Notebook: reworking a nanobody against an endonuclease

The target is an endonuclease, an enzyme that cuts nucleic acid strands; the chain modelled here may be only one domain of it.

Target sequence: MATKKPKLELEKETRERIASFFRSSGYVVQQEVKNPYGRADIIIKEYLPSGELRVHIVEVKRRNDSNSLKESISQLRHYAMHYGSNTKLYFCTSDKSKLSEESKRIMQANPDILYKVF

The binder is a nanobody of 121 residues, a single antibody domain that reaches its target mainly through three loops, CDR1, CDR2 and CDR3. Residues are numbered sequentially along each chain.

Starting binder: QVQLQESGGGLVQAGGSLRLSCAASGRTISNYSMGWYRQAPGKERELVATIHPFDLTKYADSVRGRFTIARDNAKNTVYLQMNSLNPEDTAVYYCNAKRSEDWGEEAEEYWGQGTQVTVSS

The site on the target is largely greasy and aromatic, with charges around it. F21 and F22 sit on a helix with R17, S20 and S25; I44, E46, H56, V58, Y90, C92 and K116 lie on strands; G26, Y27, P49, K96 and F118 are in loops. In the starting pose, the binder's CDR2 covers much of this surface. F54 reaches F22, I44, Y90, C92, K116 and F118, L56 lies against F22, Y27 and H56, and the backbone of T57 hydrogen-bonds to Y27 and E46. CDR3 covers the helix side: S100, D102 and W103 meet F21, and E105 forms a salt bridge with K96.

Structures and outcomes alike come from computation; nothing here has been tested at the bench. Each round starts from the running best, which changes only when a variant is predicted to beat it.

Round 1 is a single mutation, F54->M, in CDR2. The phenylalanine touches F22, I44, Y90, C92, K116 and F118 on the target, and its backbone hydrogen-bonds to Y90. Once F54->M is made, the binder is predicted to grip the target more loosely than the running best does, so the start is kept. The model settles on no reliable placement for M54, so the contacts cannot explain the loss. One possibility is that a flexible, ringless chain fills this aromatic patch less well.

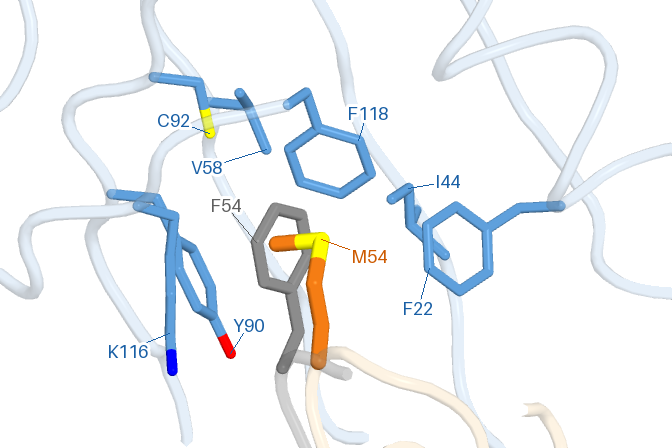
Close-up of F54->M near target residues F22, Y90, K116 and F118, with the old side chain gray, the new one orange and the target's residues blue. Dashes in these pictures mark polar contacts in a single prediction; only those that persist from model to model count as bonds in the text.

Round 2 turns to CDR3 with S100->Y. The small serine rests against F21 of the target. Under S100->Y, predicted affinity for the target goes down, and the running best is unchanged. No trustworthy pose comes back for Y100. Tyrosine is far larger than serine, so crowding beside F21 is a reasonable guess, though not one the model shows.

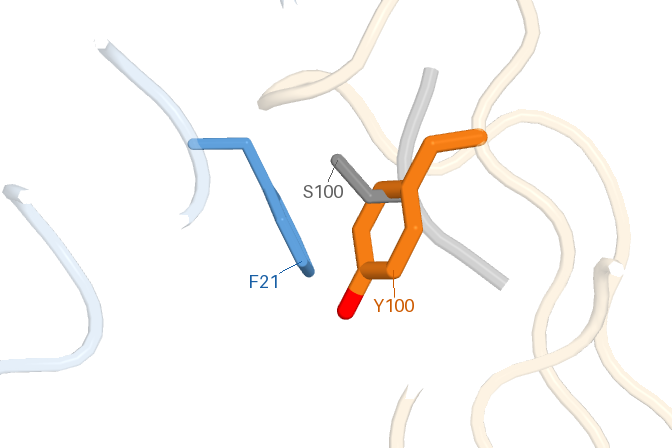
Close-up of S100->Y beside target residue F21.

Round 3 pairs F54->Y/D102->H. F54 has the broad contacts described above; D102, in CDR3, packs on F21 while its backbone hydrogen-bonds to R17. Judged against the running best, F54->Y/D102->H is predicted to confer diminished binding to the target, and neither mutation is carried forward. Neither new residue has a dependable position. The tyrosine brings a polar hydroxyl to a mostly greasy patch, and the histidine gives up a negative charge near R17; either could matter, and the pair cannot be separated.

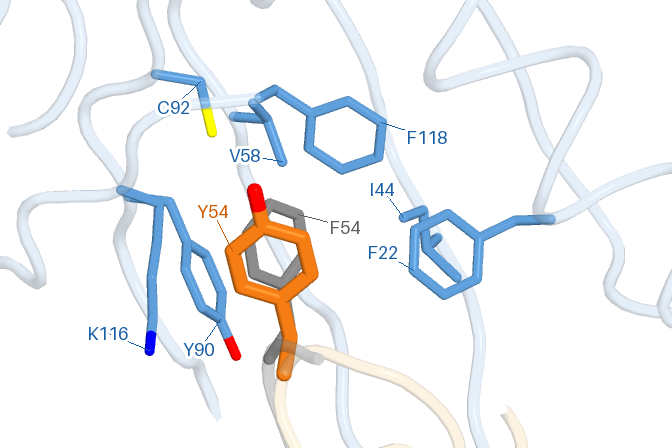
Close-up of F54->Y among target residues F22, I44, Y90, K116 and F118.

Round 4 combines L56->K/W103->Y. L56, in CDR2, packs on F22, Y27 and H56; W103, in CDR3, packs on F21, F22 and F118. With L56->K/W103->Y introduced, the affinity of the binder for the target is predicted to fall, and the start remains the running best. The modelled complex is too uncertain to read new contacts from. The lysine puts a charge where a greasy side chain sat, a plausible cost, but this round alone cannot apportion the loss.

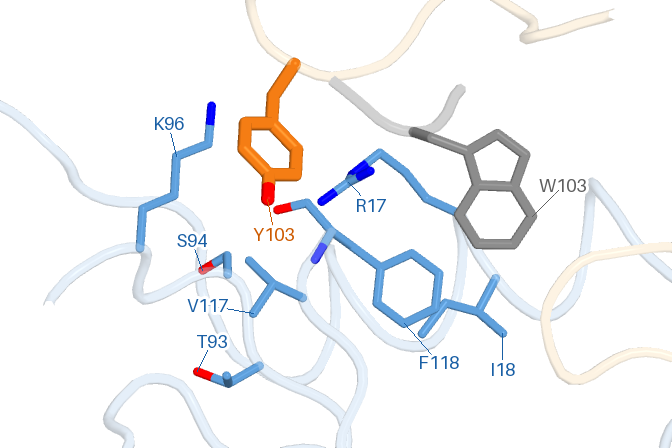
Close-up of W103->Y laid onto the earlier design's pose, near target residues R17, K96, V117 and F118.

Round 5 makes L56->K by itself, again replacing the leucine that lies against F22, Y27 and H56. Once L56->K is made, the binder is predicted to grip the target far more loosely than the running best does. The mutation is dropped. K56 has no reliable pose, but with nothing else changed the loss belongs to this substitution. It fits the idea that a charged chain is a poor replacement for leucine against F22 and Y27.

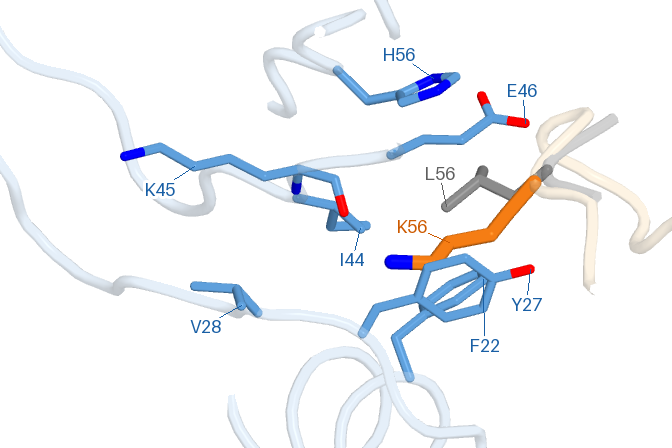
Close-up of L56->K laid onto the earlier design's pose, near target residues F22, Y27, I44, E46 and H56.

Round 6 joins three mutations, L56->K/W103->Y/G104->D. The leucine and tryptophan have the contacts already given; G104, also in CDR3, only grazes R17. Under L56->K/W103->Y/G104->D, predicted affinity for the target goes down by a wide margin, and the start stays in place. Again no placement can be trusted. An aspartate near R17 might be expected to attract it, yet no rescue appears; K56, already costly alone, is probably part of the trouble.

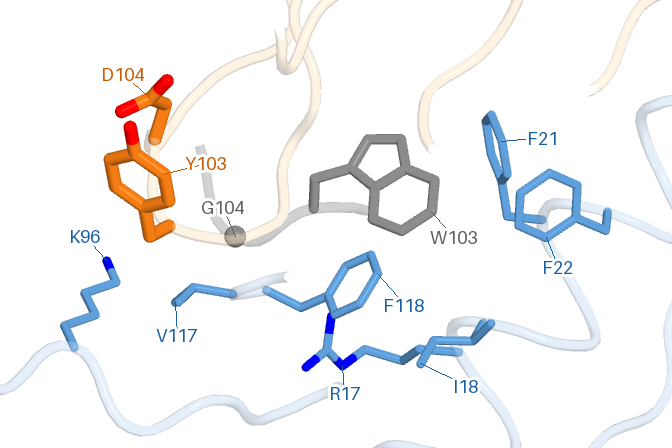
Close-up of W103->Y/G104->D laid onto the earlier design's pose, near target residues R17, F21, F22, K96 and F118.

Round 7 changes all three loops at once: S33->R/F54->L/D102->Y. S33, in CDR1, makes only slight contact with F21. F54 spans the patch from F22 to F118, and D102 has its F21 packing and backbone bond to R17. Judged against the running best, S33->R/F54->L/D102->Y is predicted to confer improved binding to the target, and all three mutations are carried forward. L54 keeps F22, Y90, K116 and F118 but gives up I44, C92 and the backbone bond. Y102 packs on R17, while R33 only skims S25. Elsewhere, S30 and N31 gain hydrogen bonds to K116, and H52 packs on F22, as W103 lets go of it. The new contacts may together outweigh those lost, but no single mutation can claim the gain.

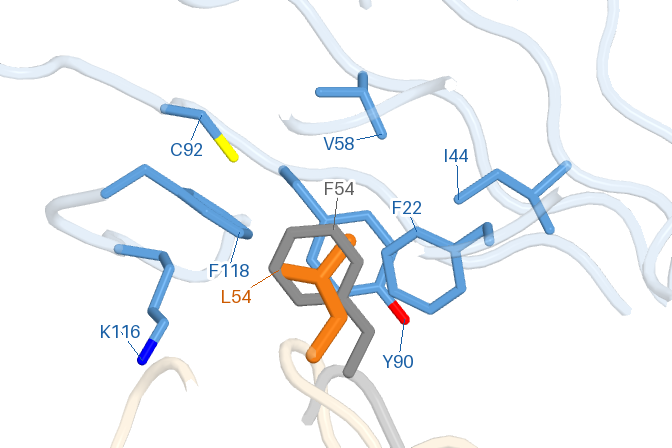
Close-up of F54->L among target residues F22, I44, Y90, C92, K116 and F118.

Round 8 makes N31->Q/L54->E on the new running best. N31, in CDR1, hydrogen-bonds to K116 and packs on F118; L54 packs on F22, Y90, K116 and F118. With N31->Q/L54->E introduced, the affinity of the binder for the target is predicted to fall steeply, so N31 and L54 stay. The model gives no firm position for either replacement. Glutamate could in principle attract K116, but burying its charge among F22, Y90 and F118 is likely unfavorable. The share due to N31->Q is unknown.

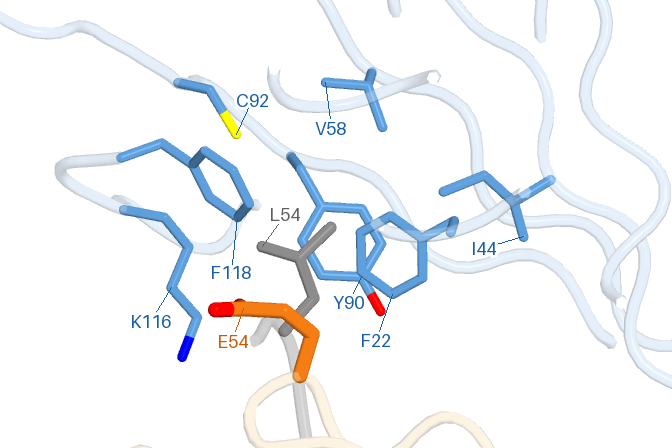
Close-up of L54->E among target residues F22, Y90, K116 and F118.

Round 9 tests L56->F/Y102->D. L56 now packs on F22, Y27, I44 and H56, and Y102 on R17; the second mutation restores the starting aspartate. Once L56->F/Y102->D is made, the binder is predicted to grip the target far more loosely than the running best does, and neither change is kept. The pose is unsettled. Phenylalanine remains greasy but is bulkier, while aspartate gives up the tyrosine's ring; the round does not say which matters more.

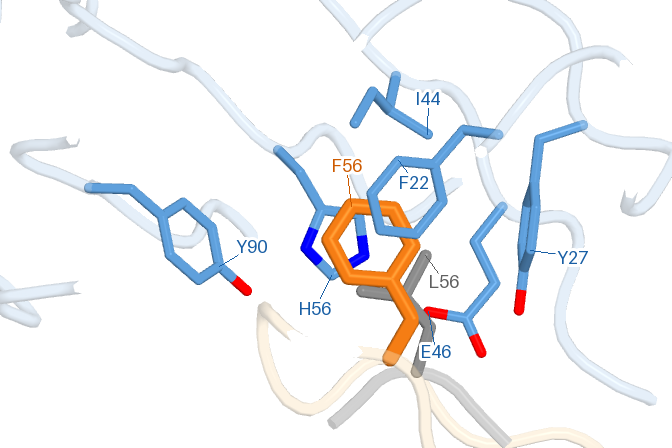
Close-up of L56->F near target residues F22, Y27, I44, E46 and H56.

Round 10 keeps that pair and adds a third mutation: L54->W/L56->F/Y102->D. The leucine at 54 touches F22, Y90, K116 and F118, and the other two residues are as in round 9. Under L54->W/L56->F/Y102->D, predicted affinity for the target goes down, and the running best holds its place. This time there are contacts to read. W54 adds V58 and C92, F56 adds E46, and W103 reaches R17. Yet D102 scarcely meets R17, and the contacts of S30 and N31 with K116 and of H52 with F22 disappear. Broader contact at 54 and 56 is evidently not enough here; the weakened contact at 102 may contribute.

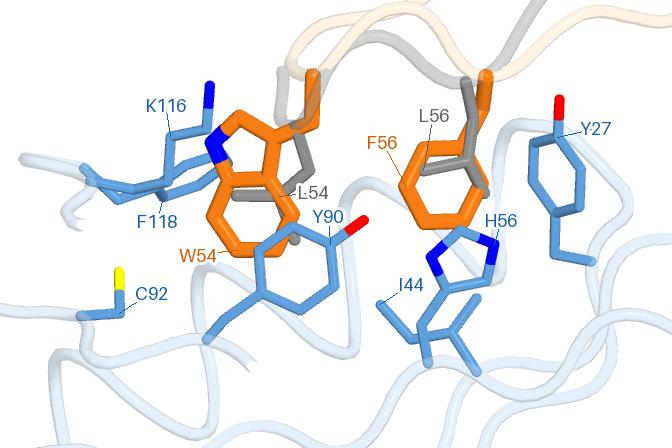
Close-up of L54->W/L56->F near target residues Y27, I44, H56, Y90, K116 and F118.

Round 11 combines L54->I/R99->M/E101->D. L54 has its four contacts; R99, in CDR3, just reaches F21, and its neighbor E101 has no lasting contact with the target. Judged against the running best, L54->I/R99->M/E101->D is predicted to confer much diminished binding to the target, and none of it is adopted. No confident arrangement emerges. Isoleucine is as greasy as leucine and E101->D preserves charge, so the size of the drop goes unexplained.

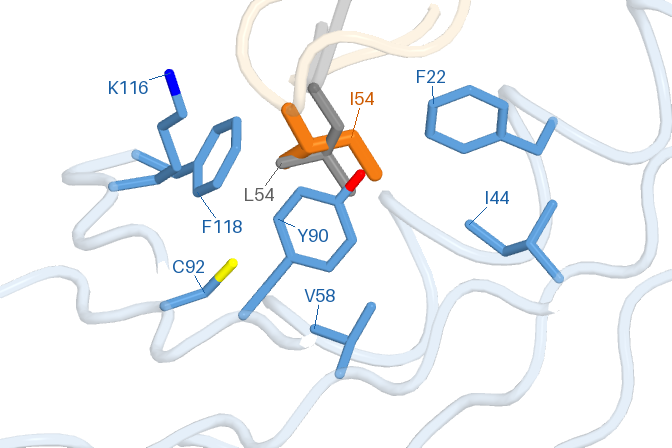
Close-up of L54->I among target residues F22, I44, Y90, K116 and F118.

Round 12 makes L56->I/T57->I/Y102->Q. L56 packs on F22, Y27, I44 and H56, T57 lies loosely near Y27 and E46, and Y102 packs on R17. With L56->I/T57->I/Y102->Q introduced, the affinity of the binder for the target is predicted to fall sharply. The running best is retained. The new side chains cannot be placed with confidence. Loss of the aromatic ring at 102 is one candidate cause, but three changes are tangled together.

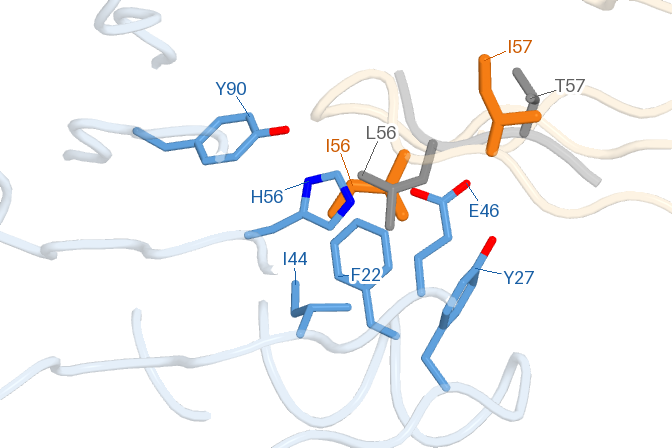
Close-up of L56->I/T57->I near target residues F22, Y27, I44, E46 and H56.

Round 13 pairs L54->W/T57->I, both in CDR2. L54 touches F22, Y90, K116 and F118; T57 sits loosely by Y27 and E46. Once L54->W/T57->I is made, the binder is predicted to grip the target more tightly than the running best does, and both mutations are carried forward. W54 spreads over F22, V58, Y90, C92, K116 and F118. The backbone of I57 hydrogen-bonds to Y27 and E46, and K58 packs on G26. The bonds from S30 and N31 to K116 are lost, as is H52's packing on F22. The large aromatic ring probably suits the greasy patch, though the pair shares the credit.

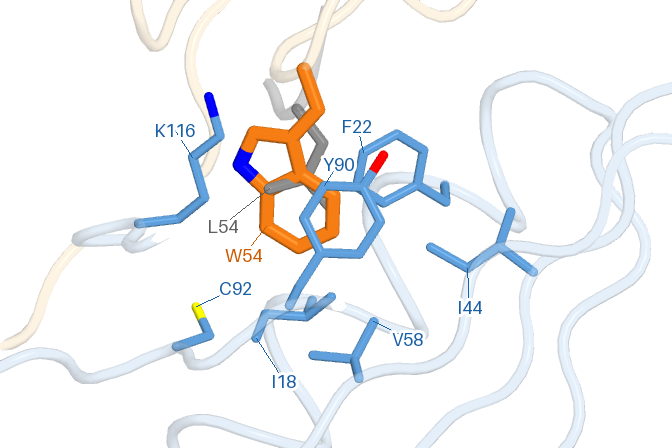
Close-up of L54->W among target residues F22, I44, V58, Y90, C92 and K116.

Round 14 is one mutation, R33->S, which returns CDR1 to its starting residue. In the current pose, R33 packs on F21. Under R33->S, predicted affinity for the target goes up by a wide margin, and the serine is carried forward. S33 barely reaches F21, but Y102 now packs on S20 and F21, and its backbone hydrogen-bonds to R17. Hydrogen bonds from N31 to the backbone of V117 and from H52 to S25 and Y27 are lost. Removing a long, charged chain may leave Y102 more room at F21. Here the gain does belong to a single substitution.

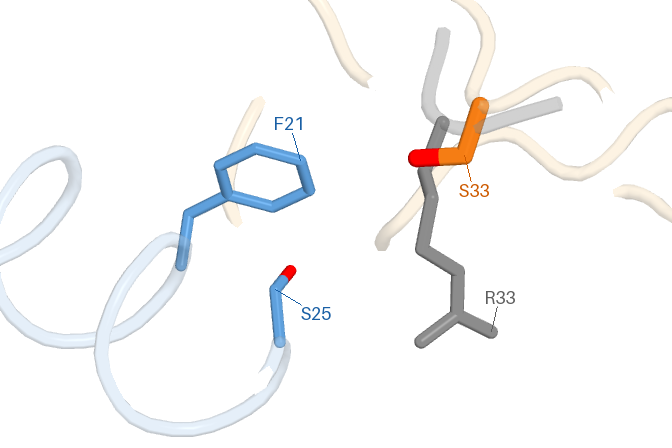
Close-up of R33->S near target residues F21 and S25.

Round 15 makes P53->Q/L56->N/W103->F. P53, in CDR2, packs on F21; L56 packs on F22, Y27, E46 and H56; W103 packs on F21 and F118. Judged against the running best, P53->Q/L56->N/W103->F is predicted to confer far weaker binding to the target, and all three original residues stay. The model offers no dependable contacts. Two greasy side chains become polar and a large ring becomes smaller, changes that could all weaken packing, in unknown proportions.

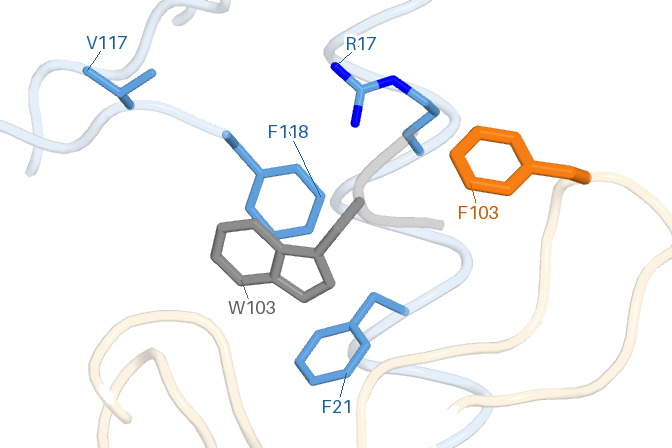
Close-up of W103->F laid onto the earlier design's pose, near target residues R17, F21, V117 and F118.

Round 16 makes D55->N/Y102->R/E105->I. D55, in CDR2, lightly touches E46; Y102 packs on S20 and F21 with its backbone bonded to R17; E105, in CDR3, now only grazes K96. With D55->N/Y102->R/E105->I introduced, the affinity of the binder for the target is predicted to fall heavily, and the running best stands. No reliable pose supports a detailed account. Charge offers a likely one: R102 would sit near the target's R17, and I105 removes a negative charge near K96.

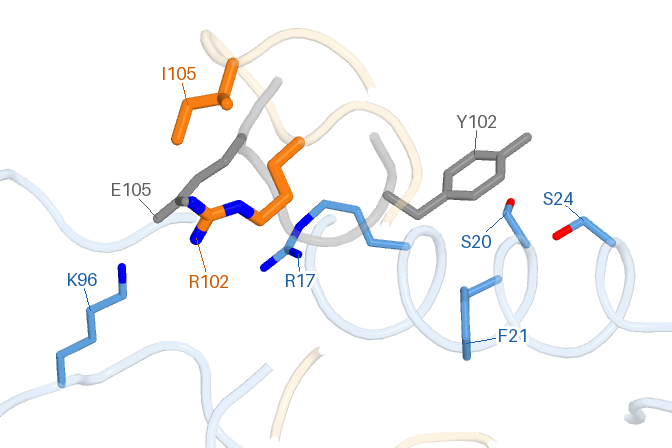
Close-up of Y102->R/E105->I laid onto the earlier design's pose, near target residues R17, S20, F21 and K96.

The overall best is therefore the design from round 14. It differs from the start by F54->W, T57->I and D102->Y, and its binding is predicted to be far better.

Final binder: QVQLQESGGGLVQAGGSLRLSCAASGRTISNYSMGWYRQAPGKERELVATIHPWDLIKYADSVRGRFTIARDNAKNTVYLQMNSLNPEDTAVYYCNAKRSEYWGEEAEEYWGQGTQVTVSS

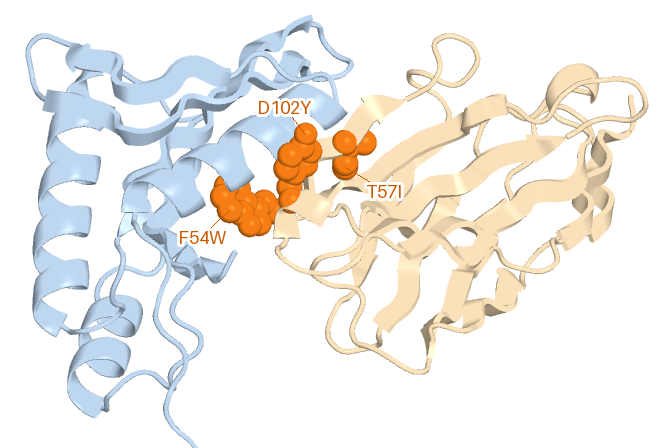
The whole final complex, with the target pale blue, the binder pale orange and the side chains that differ from the start shown as orange spheres.

What the predictions favor is a greasy, aromatic CDR2 working beside an aromatic CDR3. Position 54 faces F22, V58, Y90, C92, K116 and F118, and tryptophan is the best choice seen there, although it succeeds only alongside T57->I and fails in another combination. Methionine loses ground alone; tyrosine, glutamate and isoleucine appear only in losing combinations. Position 56 favors leucine against F22, Y27 and H56. Lysine is the clear thing to avoid, while phenylalanine, isoleucine and asparagine never appear in a winning set. At 57, the backbone bonds to Y27 and E46 seem worth keeping; isoleucine is compatible with them, but its own contribution is unproven.

On the helix side, tyrosine at 102 is favored, packing on S20 and F21 near R17; aspartate, glutamine and arginine all accompany losses when they replace it. Position 33 favors a small serine over arginine in the final setting. Position 100 favors serine over tyrosine beside F21, and 103 is best left as tryptophan against F21 and F118. P53, also packed on F21, and E105, close to K96, look worth keeping, with less certainty because they change only in company. The broad lesson is to match the greasy patch with greasy or aromatic side chains, keep charge out of its middle, and avoid bulk where the binder meets F21 through a small residue.